User: A phenylalanine on one strand marks the binding site of this target, a gammaproteobacterial HTH LytTR-type domain-containing protein. I have a 70-residue helical minibinder for it.

Target: MGSMRRNIIAVKTRPGEVRFVAVASIERVEAFGNYVKIHFGNERVLHRATLSDMEEILDDRFIRIHRSHIVKREHLRKLLSELGRYQEVELADETVLPLGGNYKRQLMLEVGL

Starting binder: SKVLKEMKEEVEYIGENADEIHKQDLEMALDVIKIEKEENPDISDEELLADFKKIVSKILAEMKEAAENQ

Predicted complex (target, then binder):
Amino acid sequence: MGSMRRNIIAVKTRPGEVRFVAVASIERVEAFGNYVKIHFGNERVLHRATLSDMEEILDDRFIRIHRSHIVKREHLRKLLSELGRYQEVELADETVLPLGGNYKRQLMLEVGL
Amino acid sequence: SKVLKEMKEEVEYIGENADEIHKQDLEMALDVIKIEKEENPDISDEELLADFKKIVSKILAEMKEAAENQ
């Protein structure tokens, strides 16, 4: 994640305007074709960026859990396992997302497992 | 333009049976393509259409997944 904490980020969601999104309101970011879908509250926007670009813009409030998913740490609720292997993450809103194999060790270390 | 009209018609067709959230995603797909054209005036219609189809395909996949999980 990036080292600078931002209060807002700028996204283009409509022709001719730039929308400011409060970073504190962002719950998760997912890969979406050539775009990312940014989830904040009950809203979503598409933003032209890679998930790696979003890692540089966001900060340590967020953690990448899958090649396609970045989530806010405070929204992590459960790690779900199958046969002793953690394979999914449940968020505070009960959304279930995959936990990528390349991302497991970082997540385990950060939550003290 | 002709390609933007085709995209709008496809959004309207798909949207007839979409919930409000997915209708918003479809309208957002159109806006994103218009922004891409504004920022890259030399982009071809073929590339715009390809980008549009990628976005719409993912929206359709989400709609299918939502219907299966009801």

Model: Every structure and binding outcome here comes from computation, with nothing measured in an assay. Each binder mutant is compared with the parent, the best design so far.

User: Glu62, on helix 3, touches the target's Phe32 and pairs with its Lys37, near its like-charged Glu30. Should I worry about Glu62Trp?

Model: Yes, binding is predicted to worsen. No reliable pose emerges, perhaps because tryptophan is bulky and cannot form the salt bridge.

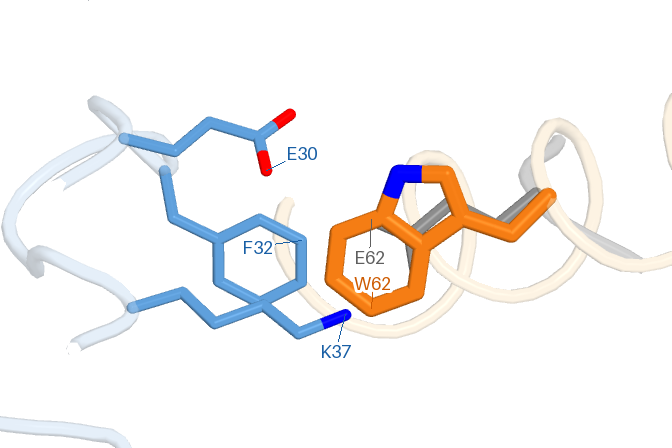
Glu62Trp beside target Glu30, Phe32 and Lys37, with the old side chain gray, the new one orange and target residues blue. Only one of the repeated predictions is pictured each time, with dashes for its possible hydrogen bonds; only those that persist from model to model count as bonds in the text.

User: Neighboring Ile59 rests on target Phe32. Which binds more tightly, Ile59Lys or the parent?

Model: The parent, by prediction. The mutant's placement is uncertain; a charge probably suits the ring less than a hydrophobic group does.

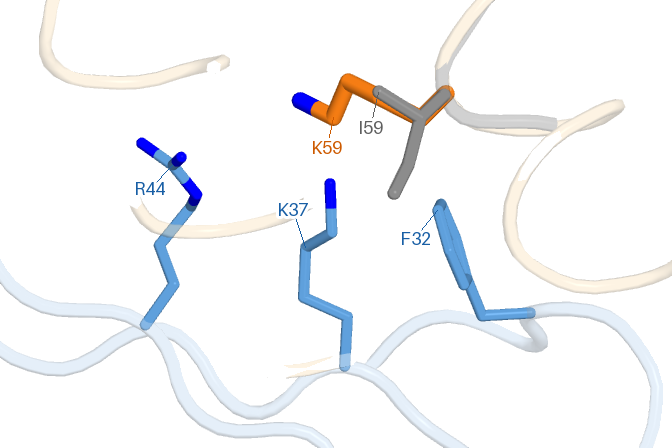
Ile59Lys overlaid on the parent's pose, with target Phe32, Lys37 and Arg44.

User: Glu39, on helix 2, forms a salt bridge with target Lys12. How does Glu39Arg compare?

Model: Predicted binding is comparable. The binder shifts, setting arginine against the target's Pro15 and like-charged Arg48. New packing on target Phe32 may offset the lost bridge.

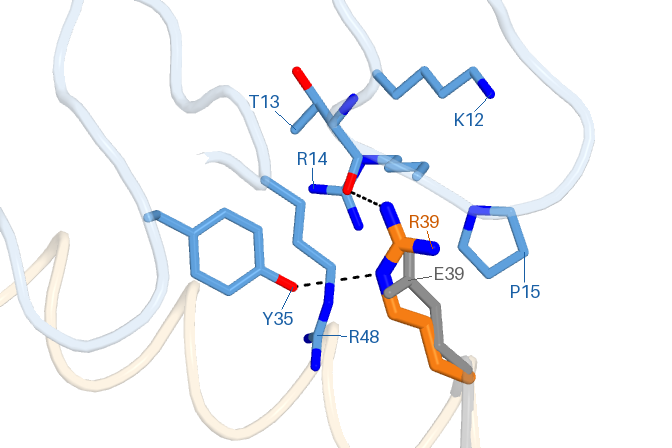
Glu39Arg with the parent overlaid on the new pose, near target Lys12, Pro15 and Arg48.

User: Could Glu62Arg, reversing the charge between target Glu30 and Lys37, wreck binding?

Model: It is predicted to weaken it, and no dependable pose appears. Like tryptophan, arginine may be too large, or miss the pairing with target Lys37.

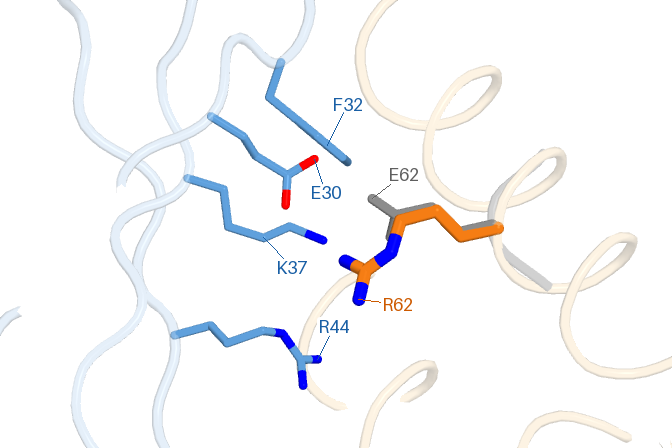
Glu62Arg overlaid on the parent's pose, with target Glu30, Phe32 and Lys37.

User: Ile35, on helix 2, lies along target Lys12, Thr13, Arg14 and Pro15. Is Ile35Met or the parent tighter?

Model: Neither; the predictions look equivalent. Methionine keeps all but Thr13, apparently supplying enough nonpolar surface.

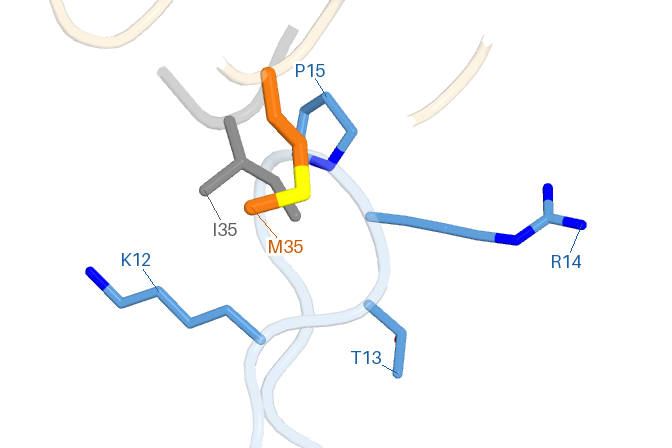
Ile35Met against target Lys12 through Pro15.

User: Ile21, on helix 2, makes a backbone hydrogen bond with target Arg44. What follows Ile21Tyr?

Model: Predicted binding is far better, and this becomes the parent. Tyrosine keeps the bond and packs against Arg44, plausibly because aromatic rings pair well with arginine's flat, charged end. Binder Asp51 also gains a salt bridge with target Arg48.

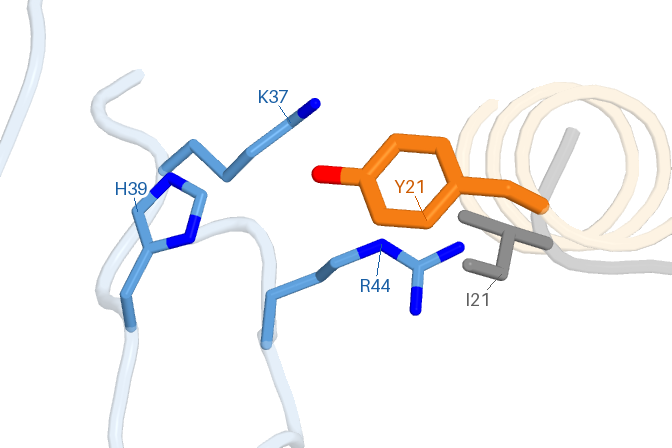
Ile21Tyr near target Lys37, His39 and Arg44.

User: I'm worried about Tyr21Asn, given that packing on target Arg44. Should I be?

Model: Yes, a large drop is predicted. Asparagine still touches Arg44 and even adds a hydrogen bond, but binder Asp51 loses its bridge. The ring's broad surface seems worth more than the extra bond.

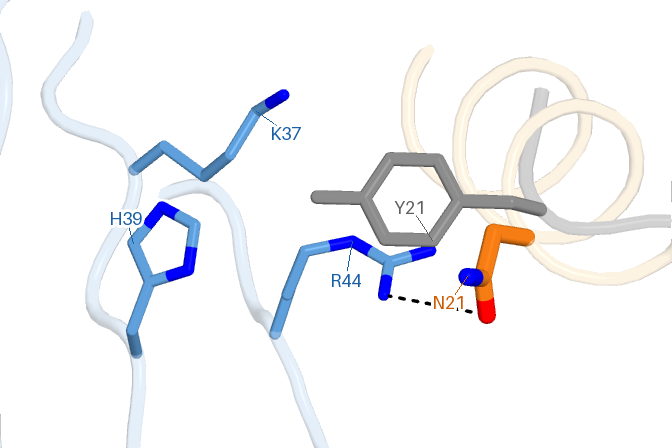
Tyr21Asn near target Lys37, His39 and Arg44.

User: Lys58, on helix 3, leans on target Phe32. Which binds better, Lys58Val or the parent?

Model: The mutant, as modelled, so it is carried forward. Valine keeps that contact, and a compact, uncharged group probably suits the ring. Binder Tyr21 also gains a hydrogen bond to target Lys37.

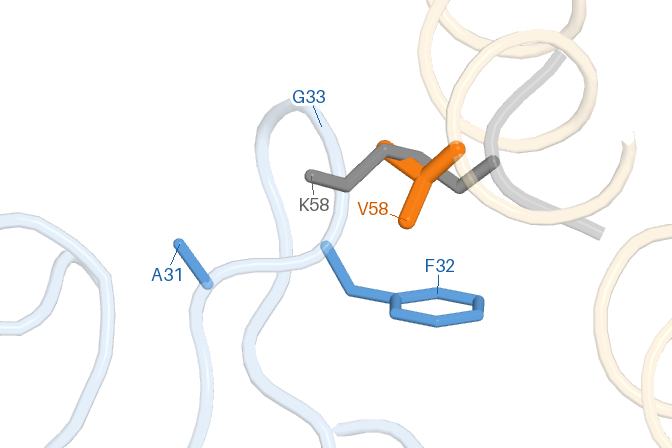
Lys58Val beside target Phe32 and Gly33.

User: Ile55, also on helix 3, packs against target Phe32 and Tyr35. How does Ile55Gln fare?

Model: Far worse, by prediction. Glutamine hydrogen-bonds to the target backbone at Phe32 and Asn34 and still touches Tyr35, but stops packing on Phe32. Polar bonds apparently cannot replace hydrophobic cover here.

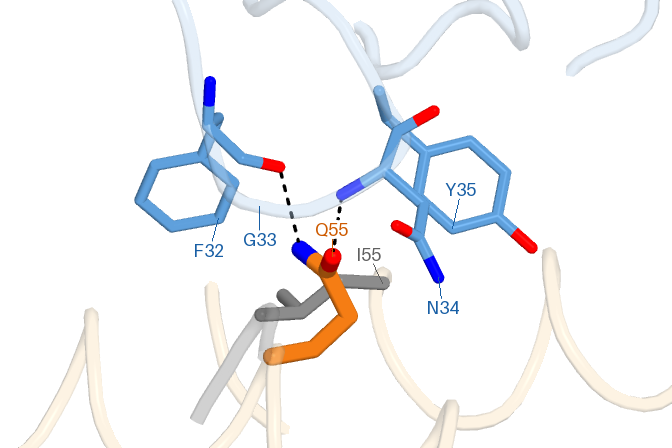
Ile55Gln among target Phe32, Gly33, Asn34 and Tyr35.

User: Adjacent Lys54 only grazes the target's Gly33–Asn34 loop. Is Lys54Thr a worry?

Model: Yes, predicted binding falls. Threonine settles against Gly33, and the contacts offer no clear explanation.

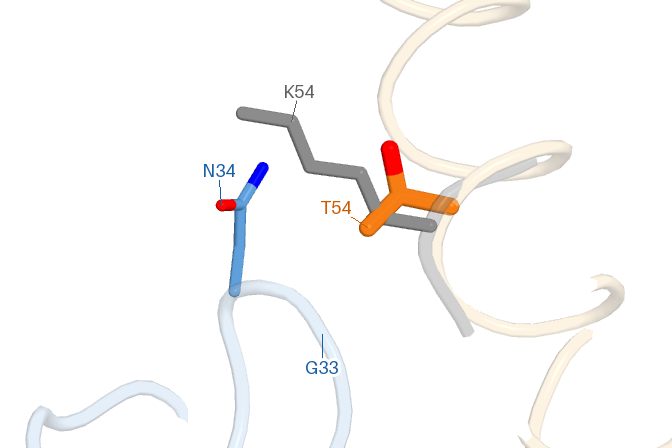
Lys54Thr beside target Gly33 and Asn34.

User: Compare Lys54Tyr, at that same light contact, with the parent.

Model: The parent wins the prediction by a wide margin. Tyrosine presses on both loop residues, and binder Asp51 loses its bonds to target Asn34 and Arg48. Both replacements suggest this loop prefers a flexible neighbor that leaves it room.

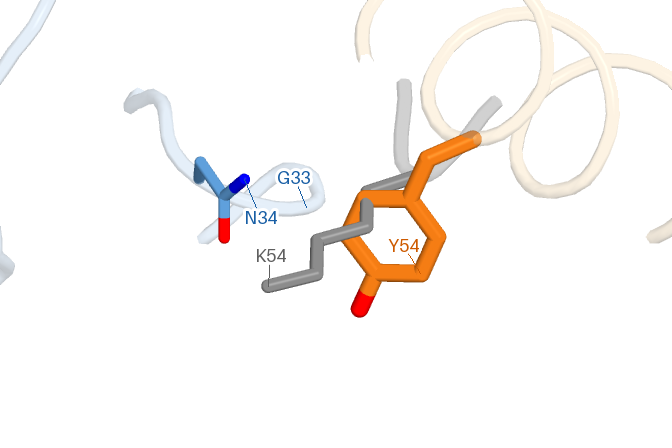
Lys54Tyr beside target Gly33 and Asn34.

User: Tyr21 now engages both Lys37 and Arg44 of the target. What happens after Tyr21Gln?

Model: Modelled binding is much worse. Glutamine keeps the Arg44 contacts but loses the Lys37 hydrogen bond. As with asparagine, an amide seems a poor substitute for the ring.

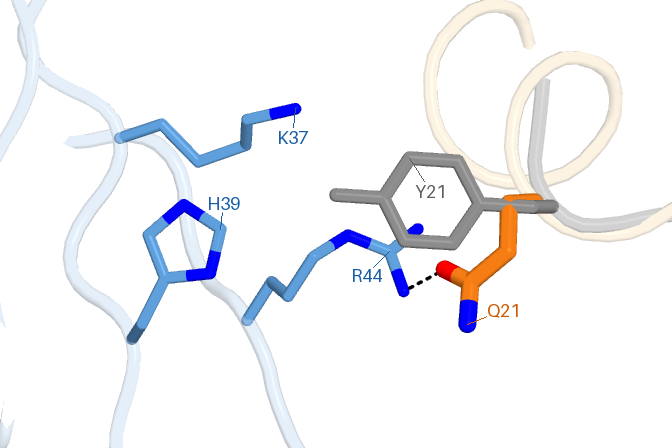
Tyr21Gln near target Lys37, His39 and Arg44.

User: Might Ile35Val spoil the packing along target Lys12 through Pro15?

Model: No, it should enhance predicted binding, and it becomes the parent. Valine touches the same residues methionine does, so contacts alone don't explain the gain. Its smaller size may fit more comfortably.

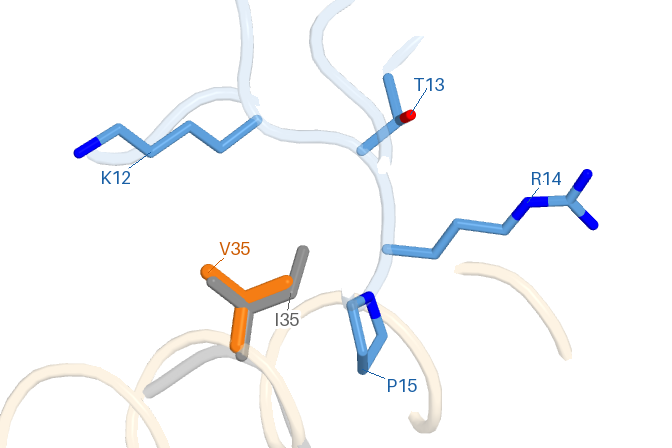
Ile35Val against target Lys12 through Pro15.

User: Val58 sits on target Phe32. Which is tighter, Val58Ile or the parent?

Model: Neither, computationally, so valine stays. Isoleucine covers the same ring, suggesting either branched side chain serves. Binder Glu62 loses its bridge to target Lys37, while binder Lys54 gains a hydrogen bond to target Asn34.

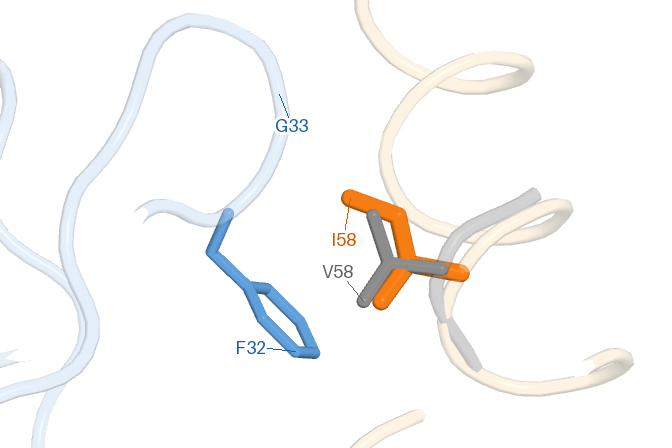
Val58Ile beside target Phe32 and Gly33.

User: Glu36, on helix 2, hydrogen-bonds to target Tyr35 and pairs with target Arg48. How does Glu36Ala compare?

Model: About equally, in the prediction. Alanine only brushes Tyr35, so both bonds look dispensable.

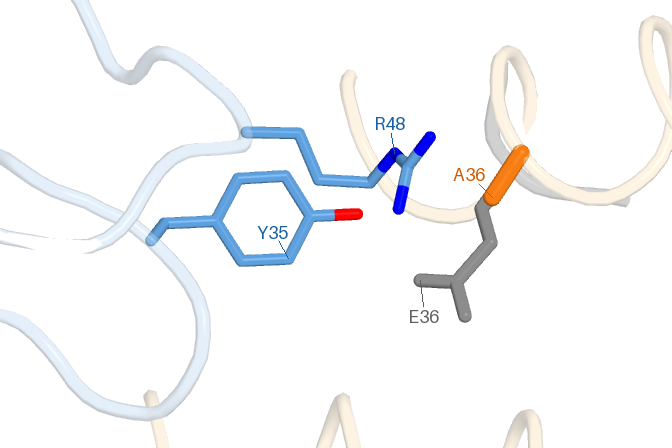
Glu36Ala near target Tyr35 and Arg48.

User: Should I fear Glu36Gln, which neutralizes that same partner of target Arg48?

Model: No, it seems to leave predicted binding alone. Glutamine simply rests against Arg48, again suggesting this charge adds little.

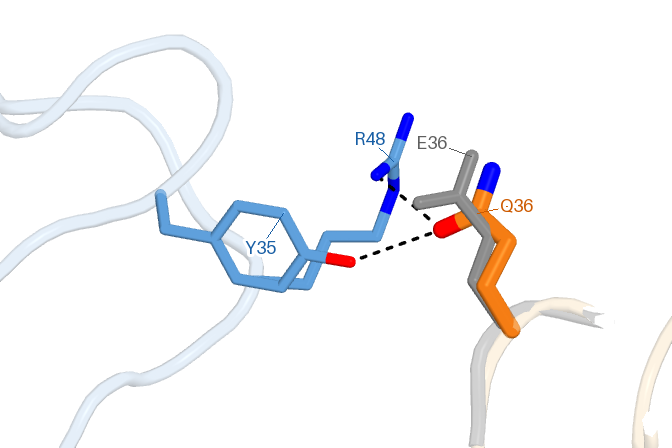
Glu36Gln near target Tyr35 and Arg48.

User: Asp51, on helix 3, bonds to target Asn34 and Arg48. Does Asp51Leu or the parent bind better?

Model: The parent is expected to. Leucine touches Asn34 but makes neither the hydrogen bond nor the salt bridge, which probably explains the decline.

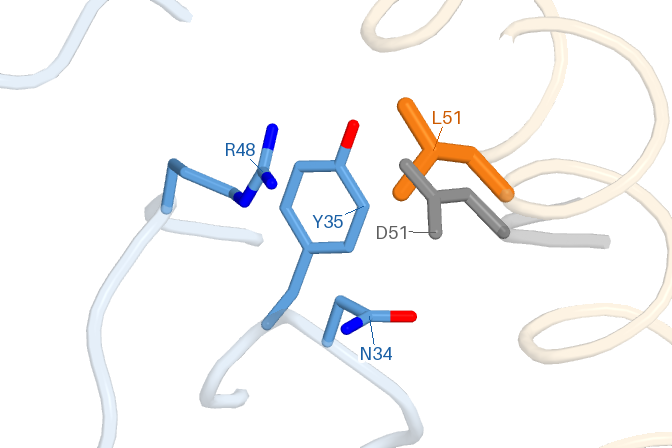
Asp51Leu near target Asn34, Tyr35 and Arg48.

User: Glu38, on helix 2, skims target Pro15 and Gly16. How does Glu38Lys fare?

Model: Predicted binding is similar. Lysine stays just as peripheral, so its charge probably matters little.

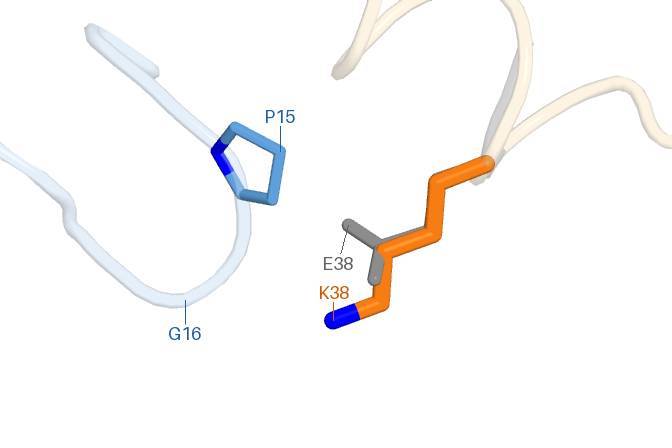
Glu38Lys near target Pro15 and Gly16.

User: Could Glu38Ala harm that faint contact with the target's loop?

Model: Binding is predicted to hold. Alanine makes no lasting contact with the target, suggesting none is needed here.

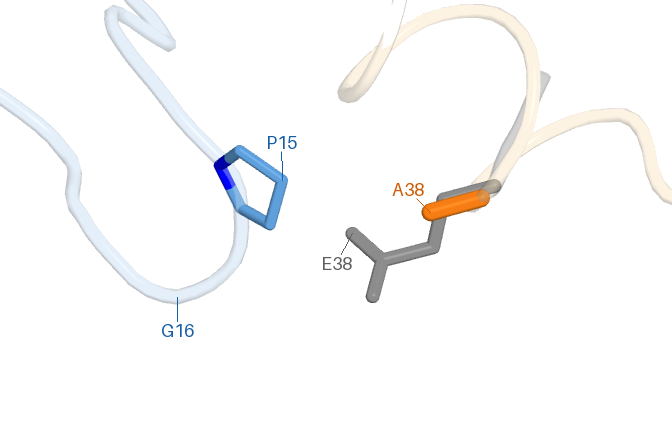
Glu38Ala near target Pro15 and Gly16.

User: Which design is best overall?

Model: Ile21Tyr+Ile35Val+Lys58Val, which has a confidently modelled interface and is predicted to bind far better than the starting design.

Final binder: SKVLKEMKEEVEYIGENADEYHKQDLEMALDVIKVEKEENPDISDEELLADFKKIVSVILAEMKEAAENQ

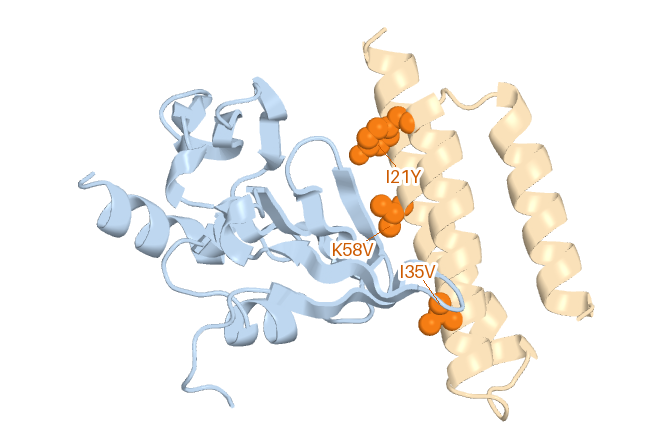
The final complex, with the target pale blue, the binder pale orange and the mutated side chains as orange spheres.

User: What does this target want from a binder?

Model: The predictions favor tyrosine at binder position 21, against target Arg44 and Lys37, and branched hydrophobic side chains at 55, 58 and 59 around target Phe32. They prefer a small valine at binder position 35, beside target Lys12, Arg14 and Pro15. They also favor keeping binder Asp51 for target Asn34 and Arg48, Glu62 near target Lys37, and Lys54 beside the target's Gly33 loop.

Binder positions 36, 38 and 39 tolerate the changes tried. The predictions argue against amides at binder position 21, polar or charged replacements at 55 and 59, leucine at 51, bulky residues at 62, and crowding the loop from 54. Extra hydrogen bonds do not appear to repay lost aromatic or hydrophobic packing.